# Designing a minibinder for an anti-sigma factor antagonist

The target is an anti-sigma factor antagonist from Streptomycetaceae.

Target sequence: MAVNGNDFRTAVSRWDGQVTVAITGEIDLATAAELESRVKECLAHRPRRIDLDFAQVRFCDCSGAHTLERLHHQAQEEGVVLKVTDVRAPIVARLFDLSGLADLVDG

Starting binder: SEEKVEKLLKKISKSNKKFAKEFEEVKTPEGKIKLLKGQIKKLDKFIKEFKKELKKIPESEKKKELKKEYKIIKYYREALKELLEEAKEELAAQ

Folding the sequences together gives this model.
């Protein structure tokens, strides 16, 4: 299913009550909905922690930021630690700082 | 109108996504400065149009959602301004 030109992908790995969702590509209106659905599936299993691995995320727009905010709030309500890890794209890092999502980011 | 604001949101997202791809590839501070200035200028125009069209919409839950989108677009512009200052500092250090 790899599509280099349309390369949004997620891969879920699970170990010892921790979940990692590795995200590749761009988070926009269409892909933010897909990401939200995948993370909600993970939340339904009530892990201790979900890491959203952003190492391969090149772009995140307003839809992405809003979706992450909603997911963070939902995880808090359910007692699940949700974090964004390994943000490498400078634009994404700055957006998170300015938009009040810095607490979501784990260095 | 709400439709016009929604079309504008899509246009802004497309513009920012194209910029992000180009910015990832540029390696020189001069190139970064050029791309950042160009995109900031585009966002200035988009933000003005967004604000104008948003004022035309009656208060509603949908308008509250659109106001949140407007705020995030302004944060994106501020992020670009911060990156612009960094690129200028990088150039001055050469």
């Amino acid at each position: 299913m790899a599509v280099n030109g349309n390369d949004f992908r997620t891969a879920v790995s699970r170990w010892d009550g921790q979940v990692t969702v590795a995200i590749t590509g761009e988070i926009d209106l269409a892909t933010a909905a897909e990401l939200e659905s995948r993370v909600k599936e993970c939340l339904a299993h009530r892990p201790r922690r979900i890491d959203l691995d952003f190492a391969q995320v090149r772009f995140c727009d307003c839809s992405g930021a809003h979706t992450l905010e909603r997911l963070h709030h939902q995880a808090q309500e359910e007692g699940v630690v949700l974090k964004v890890t390994d943000v490498r794209a400078p634009i994404v890092a700055r957006l998170f700082d300015l938009s009040g999502l810095a607490d979501l980011v784990d260095g | 109108s709400e439709e016009k604001v929604e079309k504008l949101l899509k246009k802004i997202s497309k513009s920012n996504k194209k910029f992000a791809k180009e910015f990832e590839e540029v390696k020189t501070p001069e190139g970064k400065i050029k791309l950042l200035k160009g995109q900031i200028k585009k966002l200035d125009k988009f933000i003005k149009e967004f604000k104008k069209e948003l004022k035309k919409i009656p208060e509603s839950e949908k308008k509250k959602e659109l106001k949140k989108e407007y705020k995030i677009i302004k944060y994106y512009r501020e992020a670009l301004k911060e990156l612009l200052e960094e690129a200028k500092e990088e150039l001055a250090a050469q």

Every structure and outcome here is computed, and none has been checked by experiment.

## Glu24Asp and Glu82Pro

Is the Glu24Asp/Glu82Pro mutant a stronger binder than the starting design, our initial reference? Binder Glu24, in helix 1, forms a salt bridge with target Arg58, and binder Glu82, in helix 3, forms one with target Arg94.

No, it is predicted to be weaker, so the reference stays. The mutant cannot be placed reliably on the target. Proline may disrupt the helix, and aspartate has less reach than glutamate.

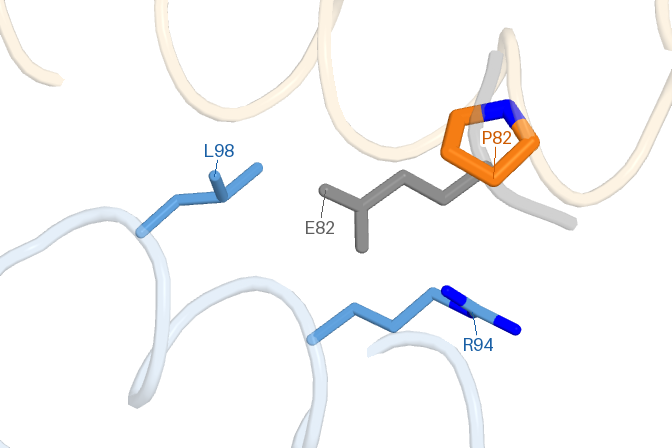
Glu82Pro near target Arg94 and Leu98, with the old side chain gray, the new one orange and target residues blue. Here and below, any dashes link polar atoms that lie close in one sampled model; a bond that most other predictions lack is treated as absent in the text.

## Lys17Ile and Ile72Val

Do Lys17Ile and Ile72Val increase binding, decrease it or leave it unchanged? Binder Lys17, in helix 1, lies against target Glu26 and Phe59 and pairs with Asp28. Binder Ile72, in helix 3, touches target Cys62.

Predicted binding decreases, and both are dropped. Again the bound arrangement is uncertain. Losing a positive charge beside acidic residues could be responsible, as could trimming position 72.

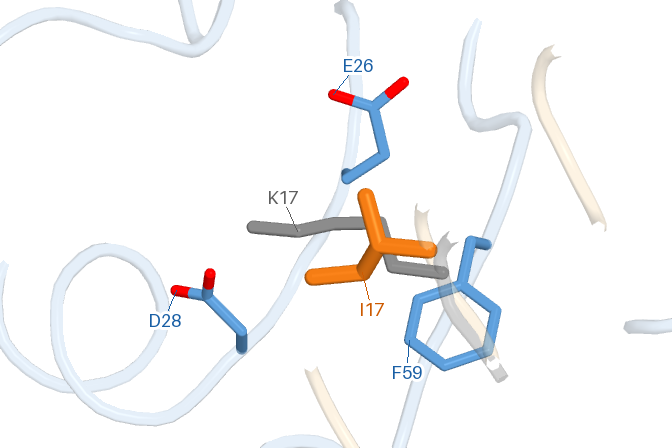
Lys17Ile with target Glu26, Asp28 and Phe59.

## Lys68Arg

Is binding gained or reduced with Lys68Arg? Binder Lys68, in helix 3, has no consistent contact with the target.

Neither: modelled binding is about the same, and lysine stays. The arginine only grazes target His66, probably too lightly to matter.

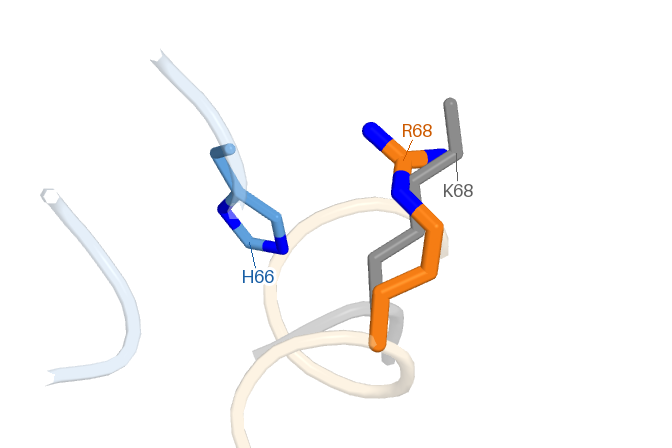
Lys68Arg beside target His66.

## Ile72Phe

If we make Ile72Phe, do we lose affinity? The binder's isoleucine touches just Cys62 on the target.

No, predicted affinity rises greatly, and this mutant becomes the reference. Phe72 lies against target Cys62, Ala65, His66, Glu69 and Ser99. Its broad, nonpolar ring likely covers a surface that isoleucine cannot reach.

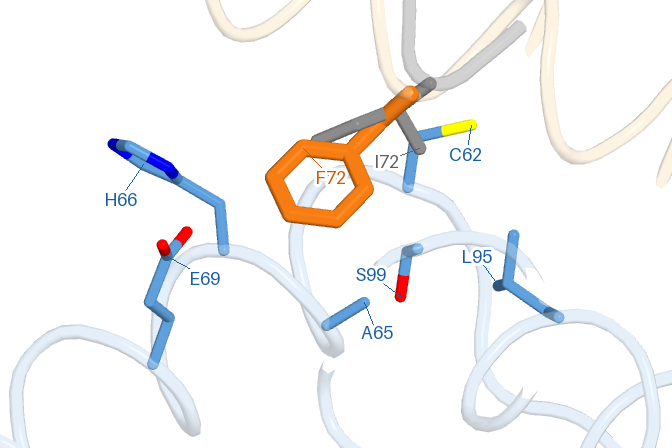
Ile72Phe among target Cys62, Ala65, His66, Glu69, Leu95 and Ser99.

## Ser13Asn and Lys21Arg

Are Ser13Asn and Lys21Arg, both in helix 1, favourable for binding? Binder Ser13 hydrogen-bonds to target Asp61, while binder Lys21 has no stable partner in the current reference.

Yes, the pair is predicted to be favourable, and both carry forward. Asn13 only brushes target Phe59 and Asp61. Arg21 forms a salt bridge with target Glu26 and rests against Arg58 despite their like charges, while binder Lys17 loses its own bridge to Glu26. Arginine's reach may help, but the two substitutions are not tested separately.

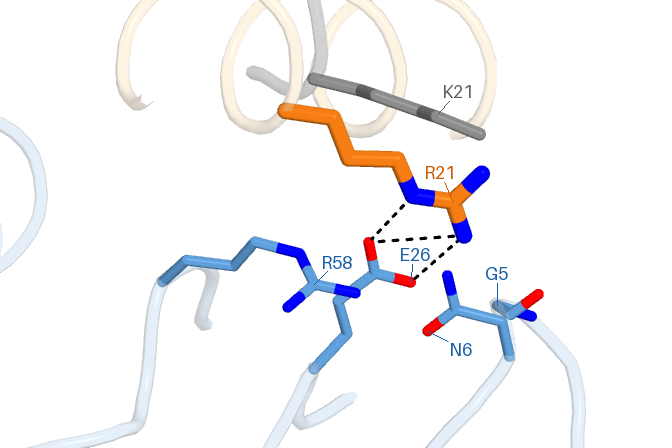
Lys21Arg with target Glu26 and Arg58.

## Tyr76Ala and Glu82Asp

Would the Tyr76Ala/Glu82Asp mutant be preferred over the reference? Binder Tyr76, in helix 3, nestles against target Phe59, Ile91 and Leu95. Binder Glu82 pairs with target Arg94 and touches Leu98.

No, the reference is predicted to bind better and is kept. Ala76 hardly reaches target Leu95, and Asp82 retains the salt bridge but loses the packing. Removing a large ring from a hydrophobic patch is a plausible cost, though both substitutions shed contact.

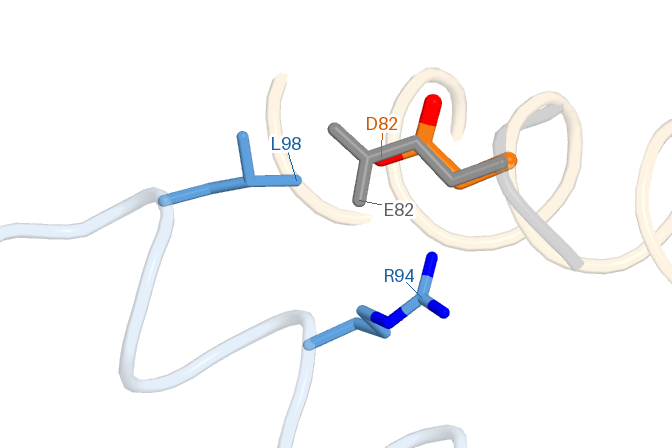
Glu82Asp with target Arg94 and Leu98.

## Lys68Glu and Tyr75Leu

Is the Lys68Glu/Tyr75Leu mutant a stronger binder? Binder Lys68 now rests on target His66, and binder Tyr75, in helix 3, on target Leu98 and Ser99.

No, it is expected to bind about as well, and the reference stands. Leu75 keeps the tyrosine's partners, while Glu68 skims target Cys62 and His66. Position 75 may need nonpolar bulk more than a ring.

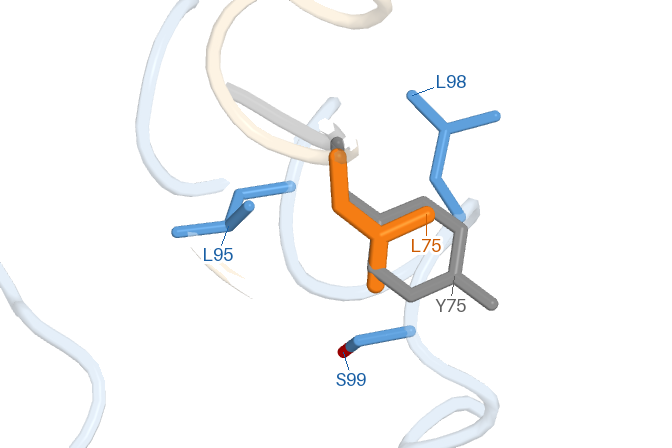
Tyr75Leu with target Leu95, Leu98 and Ser99.

## Lys68His and Phe72His

How should we classify the effect of Lys68His and Phe72His on binding? Binder Lys68 touches target His66, and binder Phe72 currently contacts target Asp61, Cys62, Ala65 and Leu95.

As a large predicted decrease, so neither is kept. His68 still meets target His66, and His72 keeps the phenylalanine's partners except Ala65. A smaller, more polar ring may suit this patch poorly, although His68 could share the blame.

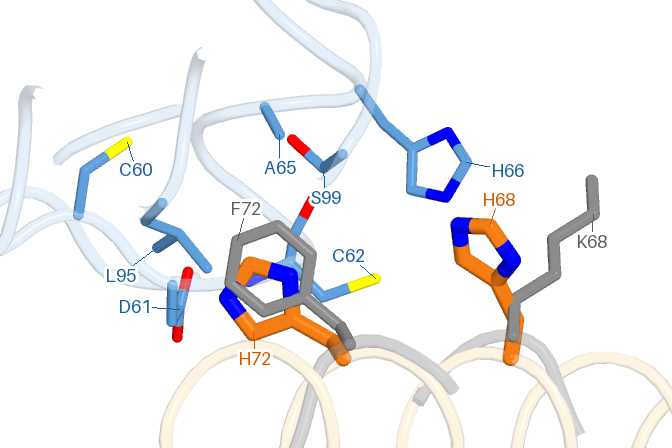
Phe72His and Lys68His near target Asp61, Cys62, Ala65, His66 and Leu95.

## Phe19His and Lys68Arg

Is binding gained or reduced with Phe19His and Lys68Arg? Binder Phe19, in helix 1, leans on target Ile91, and binder Lys68 on target His66.

Gained, according to the prediction, making this the new reference. Arg68 adds a hydrogen bond to target His66. His19 scarcely touches target Ile91, but binder Leu80 now meets that residue and binder Ala79 reaches target Leu95, hinting that helix 3 settles differently. Lys68Arg alone was neutral in the starting design, so the gain may depend on His19 or on the substitutions adopted since.

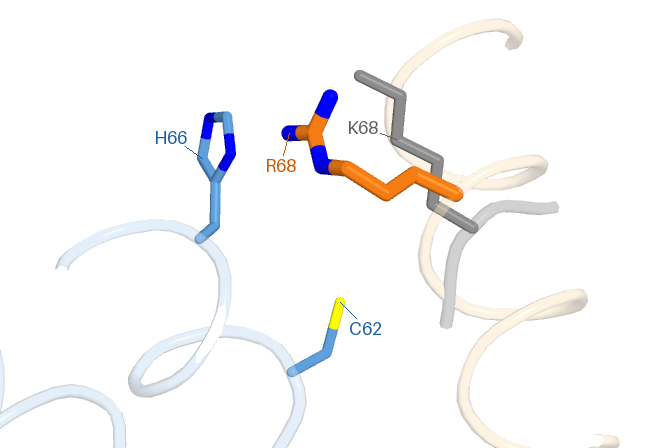
Lys68Arg with target Cys62 and His66.

## Asn13Ala and Glu82Leu

If we make Asn13Ala and Glu82Leu, do we lose affinity? Binder Asn13 touches target Asp61, and binder Glu82 contacts target Leu98 and forms its salt bridge with Arg94.

No, predicted affinity holds, and the reference is unchanged. Ala13 makes only glancing contact. Leu82 gives up the salt bridge but still lies against target Arg94 and Leu98, suggesting that packing can stand in for charge here.

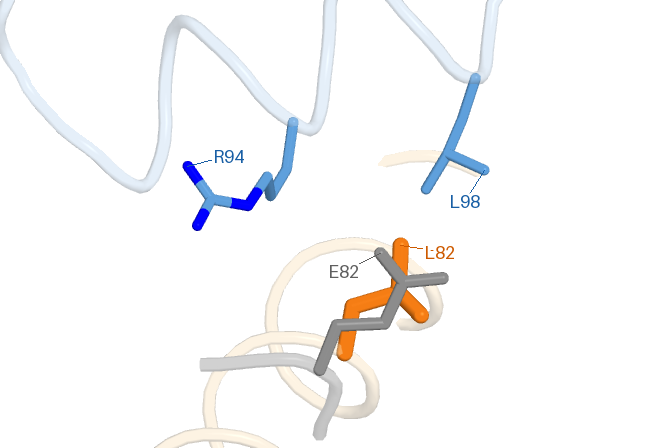
Glu82Leu with target Arg94 and Leu98.

## Phe72Leu and Leu83Gln

Are Phe72Leu and Leu83Gln favourable changes? Binder Phe72 sits on target Cys62 and Ala65, and binder Leu83, in helix 3, on target Pro90 and Ile91.

No, they are predicted to be strongly unfavourable and are discarded. Leu72 trades target Ala65 for His66, and Gln83 loses Pro90. Binder Asn16 and Tyr76 also come off target Phe59. Losing the ring and putting a polar group on a nonpolar surface could each loosen the fit.

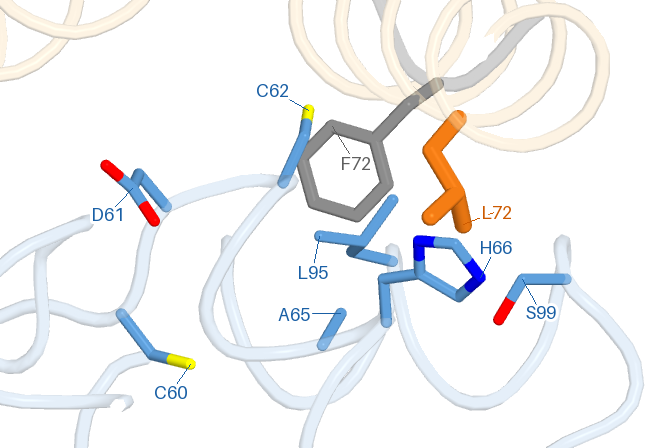
Phe72Leu near target Cys62, Ala65, His66 and Leu95.

## Tyr76Phe and Glu82Gln

Would the Tyr76Phe/Glu82Gln mutant be preferred for engaging the target? Binder Tyr76 covers target Phe59, Ile91 and Leu95, while binder Glu82 pairs with target Arg94.

No, the reference has better predicted binding and remains. Phe76 keeps those partners and adds target Cys62, and Gln82 swaps the salt bridge for a hydrogen bond. Nearby, binder Phe23, Ala79 and Leu83 lose some packing. Since leucine was tolerated at 82, the missing charge is an incomplete explanation. Tyrosine's hydroxyl may matter, but the contacts do not show how.

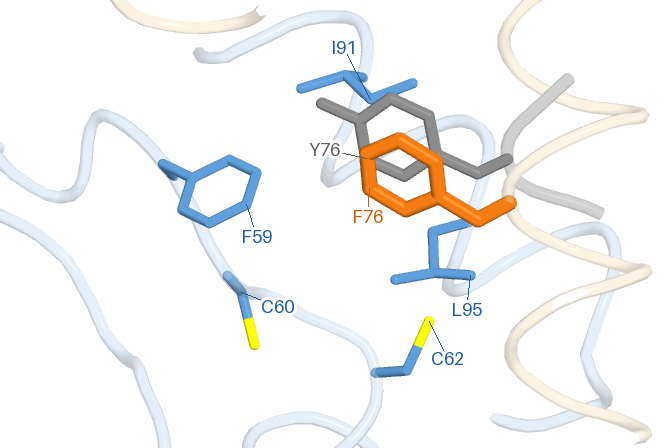
Tyr76Phe with target Phe59, Cys62, Ile91 and Leu95.

## His19Phe and Arg68Gln

Is the His19Phe/Arg68Gln mutant a stronger binder? Binder His19 just grazes target Ile91, and binder Arg68 hydrogen-bonds to target His66.

No, it is modelled as weaker, so His19 and Arg68 stay. Gln68 preserves the hydrogen bond and Phe19 regains target Ile91, yet the contacts from binder Ala79 to target Leu95 and from binder Leu80 to target Ile91 disappear. Those arrived with His19 and Arg68, so the pair may work by seating helix 3 better.

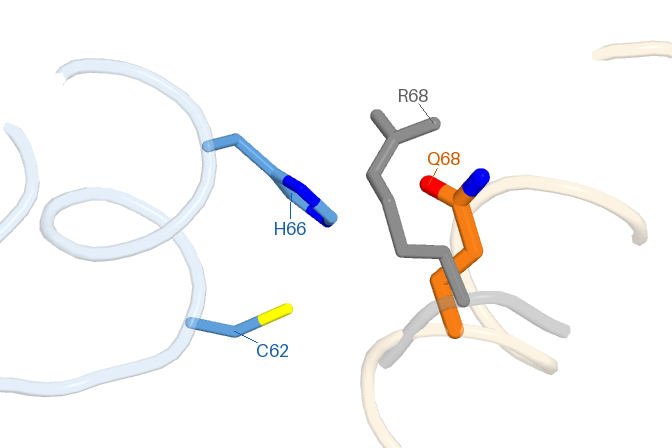
Arg68Gln with target Cys62 and His66.

## Arg68His and Phe72Ala

Do Arg68His and Phe72Ala increase binding, decrease it or leave it unchanged? Binder Arg68 hydrogen-bonds to target His66, and binder Phe72 covers target Cys62 and Ala65.

Computed binding decreases sharply, and the reference is retained. His68 touches target His66 without the hydrogen bond, and Ala72 reaches only Cys62. The lost ring is a likely cause, though again it is not the only change.

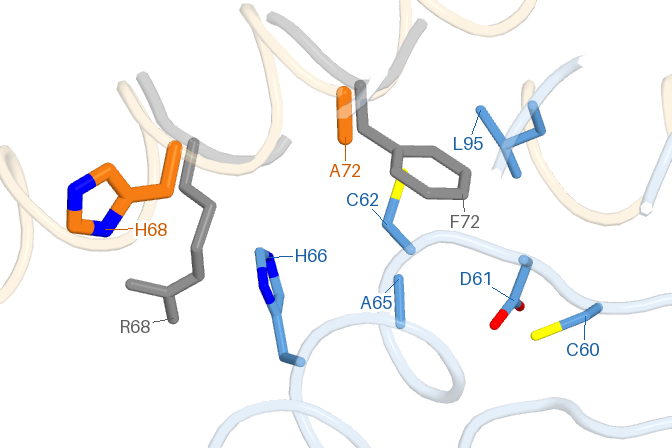
Phe72Ala and Arg68His near target Cys62, Ala65 and His66.

## Phe72Tyr and Leu83Ile

Is binding gained or reduced with Phe72Tyr and Leu83Ile? Binder Phe72 contacts target Cys62 and Ala65, and binder Leu83 contacts target Pro90 and Ile91.

Neither: predicted binding is about level, and the reference stays. Tyr72 extends to target His66, Ser99 and Leu101 and hydrogen-bonds to Glu69, while Ile83 adds target Arg94. The extra contacts bring no evident benefit, perhaps because the ring already does most of the work.

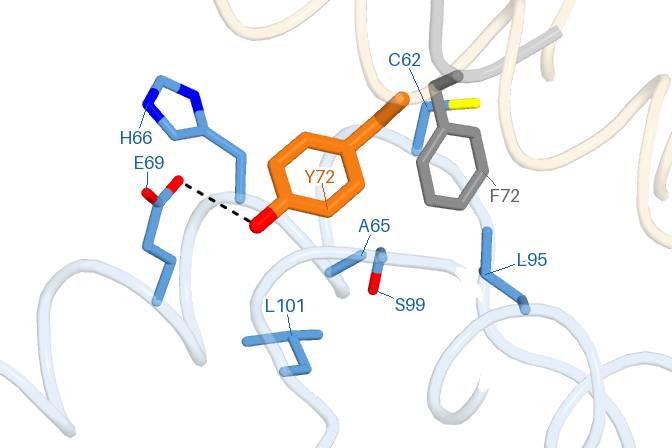
Phe72Tyr with target Cys62, Ala65, His66, Glu69, Ser99 and Leu101.

## Leu83Ile

If we make Leu83Ile alone, do we lose affinity? The binder's leucine rests on target Pro90 and Ile91.

No, predicted affinity is maintained, and leucine stays. Ile83 keeps both partners and adds target Arg94, while binder Ala79 slips off target Leu95. Either nonpolar side chain seems to fit, which also implies that Phe72Tyr was roughly neutral.

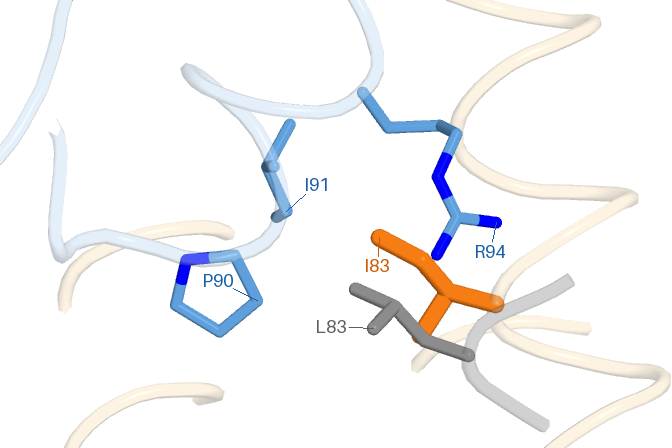
Leu83Ile with target Pro90, Ile91 and Arg94.

## The final design

The best design carries Ser13Asn, Phe19His, Lys21Arg, Lys68Arg and Ile72Phe. It is predicted to bind far better than the start, with a confidently modelled interface.

Final binder: SEEKVEKLLKKINKSNKKHAREFEEVKTPEGKIKLLKGQIKKLDKFIKEFKKELKKIPESEKKKELKREYKFIKYYREALKELLEEAKEELAAQ

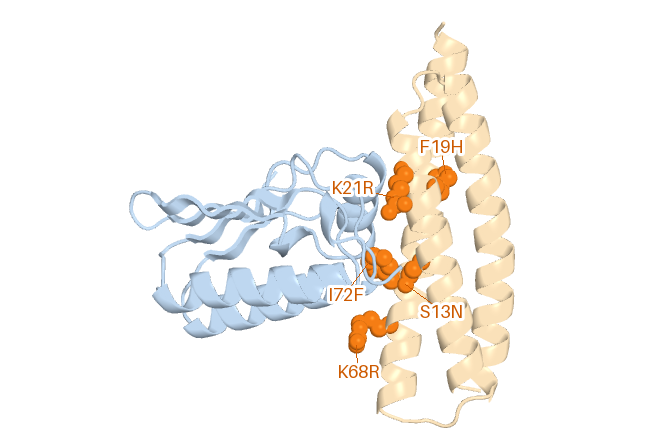
The final complex, with the target pale blue, the binder pale orange and side chains that differ from the start as orange spheres.

## What this target wants

Above all, the predictions favor phenylalanine or tyrosine at binder position 72, over target Cys62 and Ala65. They also favor Tyr76 against target Phe59, Ile91 and Leu95, with tyrosine or leucine at 75 and leucine or isoleucine at 83 extending the nonpolar contact.

Around that core, the favored design places Lys17 and Arg21 by the target's acidic Asp28 and Glu26, Glu24 by its Arg58, and Arg68 on its His66, accompanied by binder His19. Glutamate or leucine at 82 suits target Arg94 and Leu98, and position 13 appears tolerant.

The predictions argue against smaller residues at 72, replacing Tyr76, glutamine at 83 and proline within helix 3. Those warnings come largely from paired substitutions, so each is less certain than the predicted gain from Ile72Phe.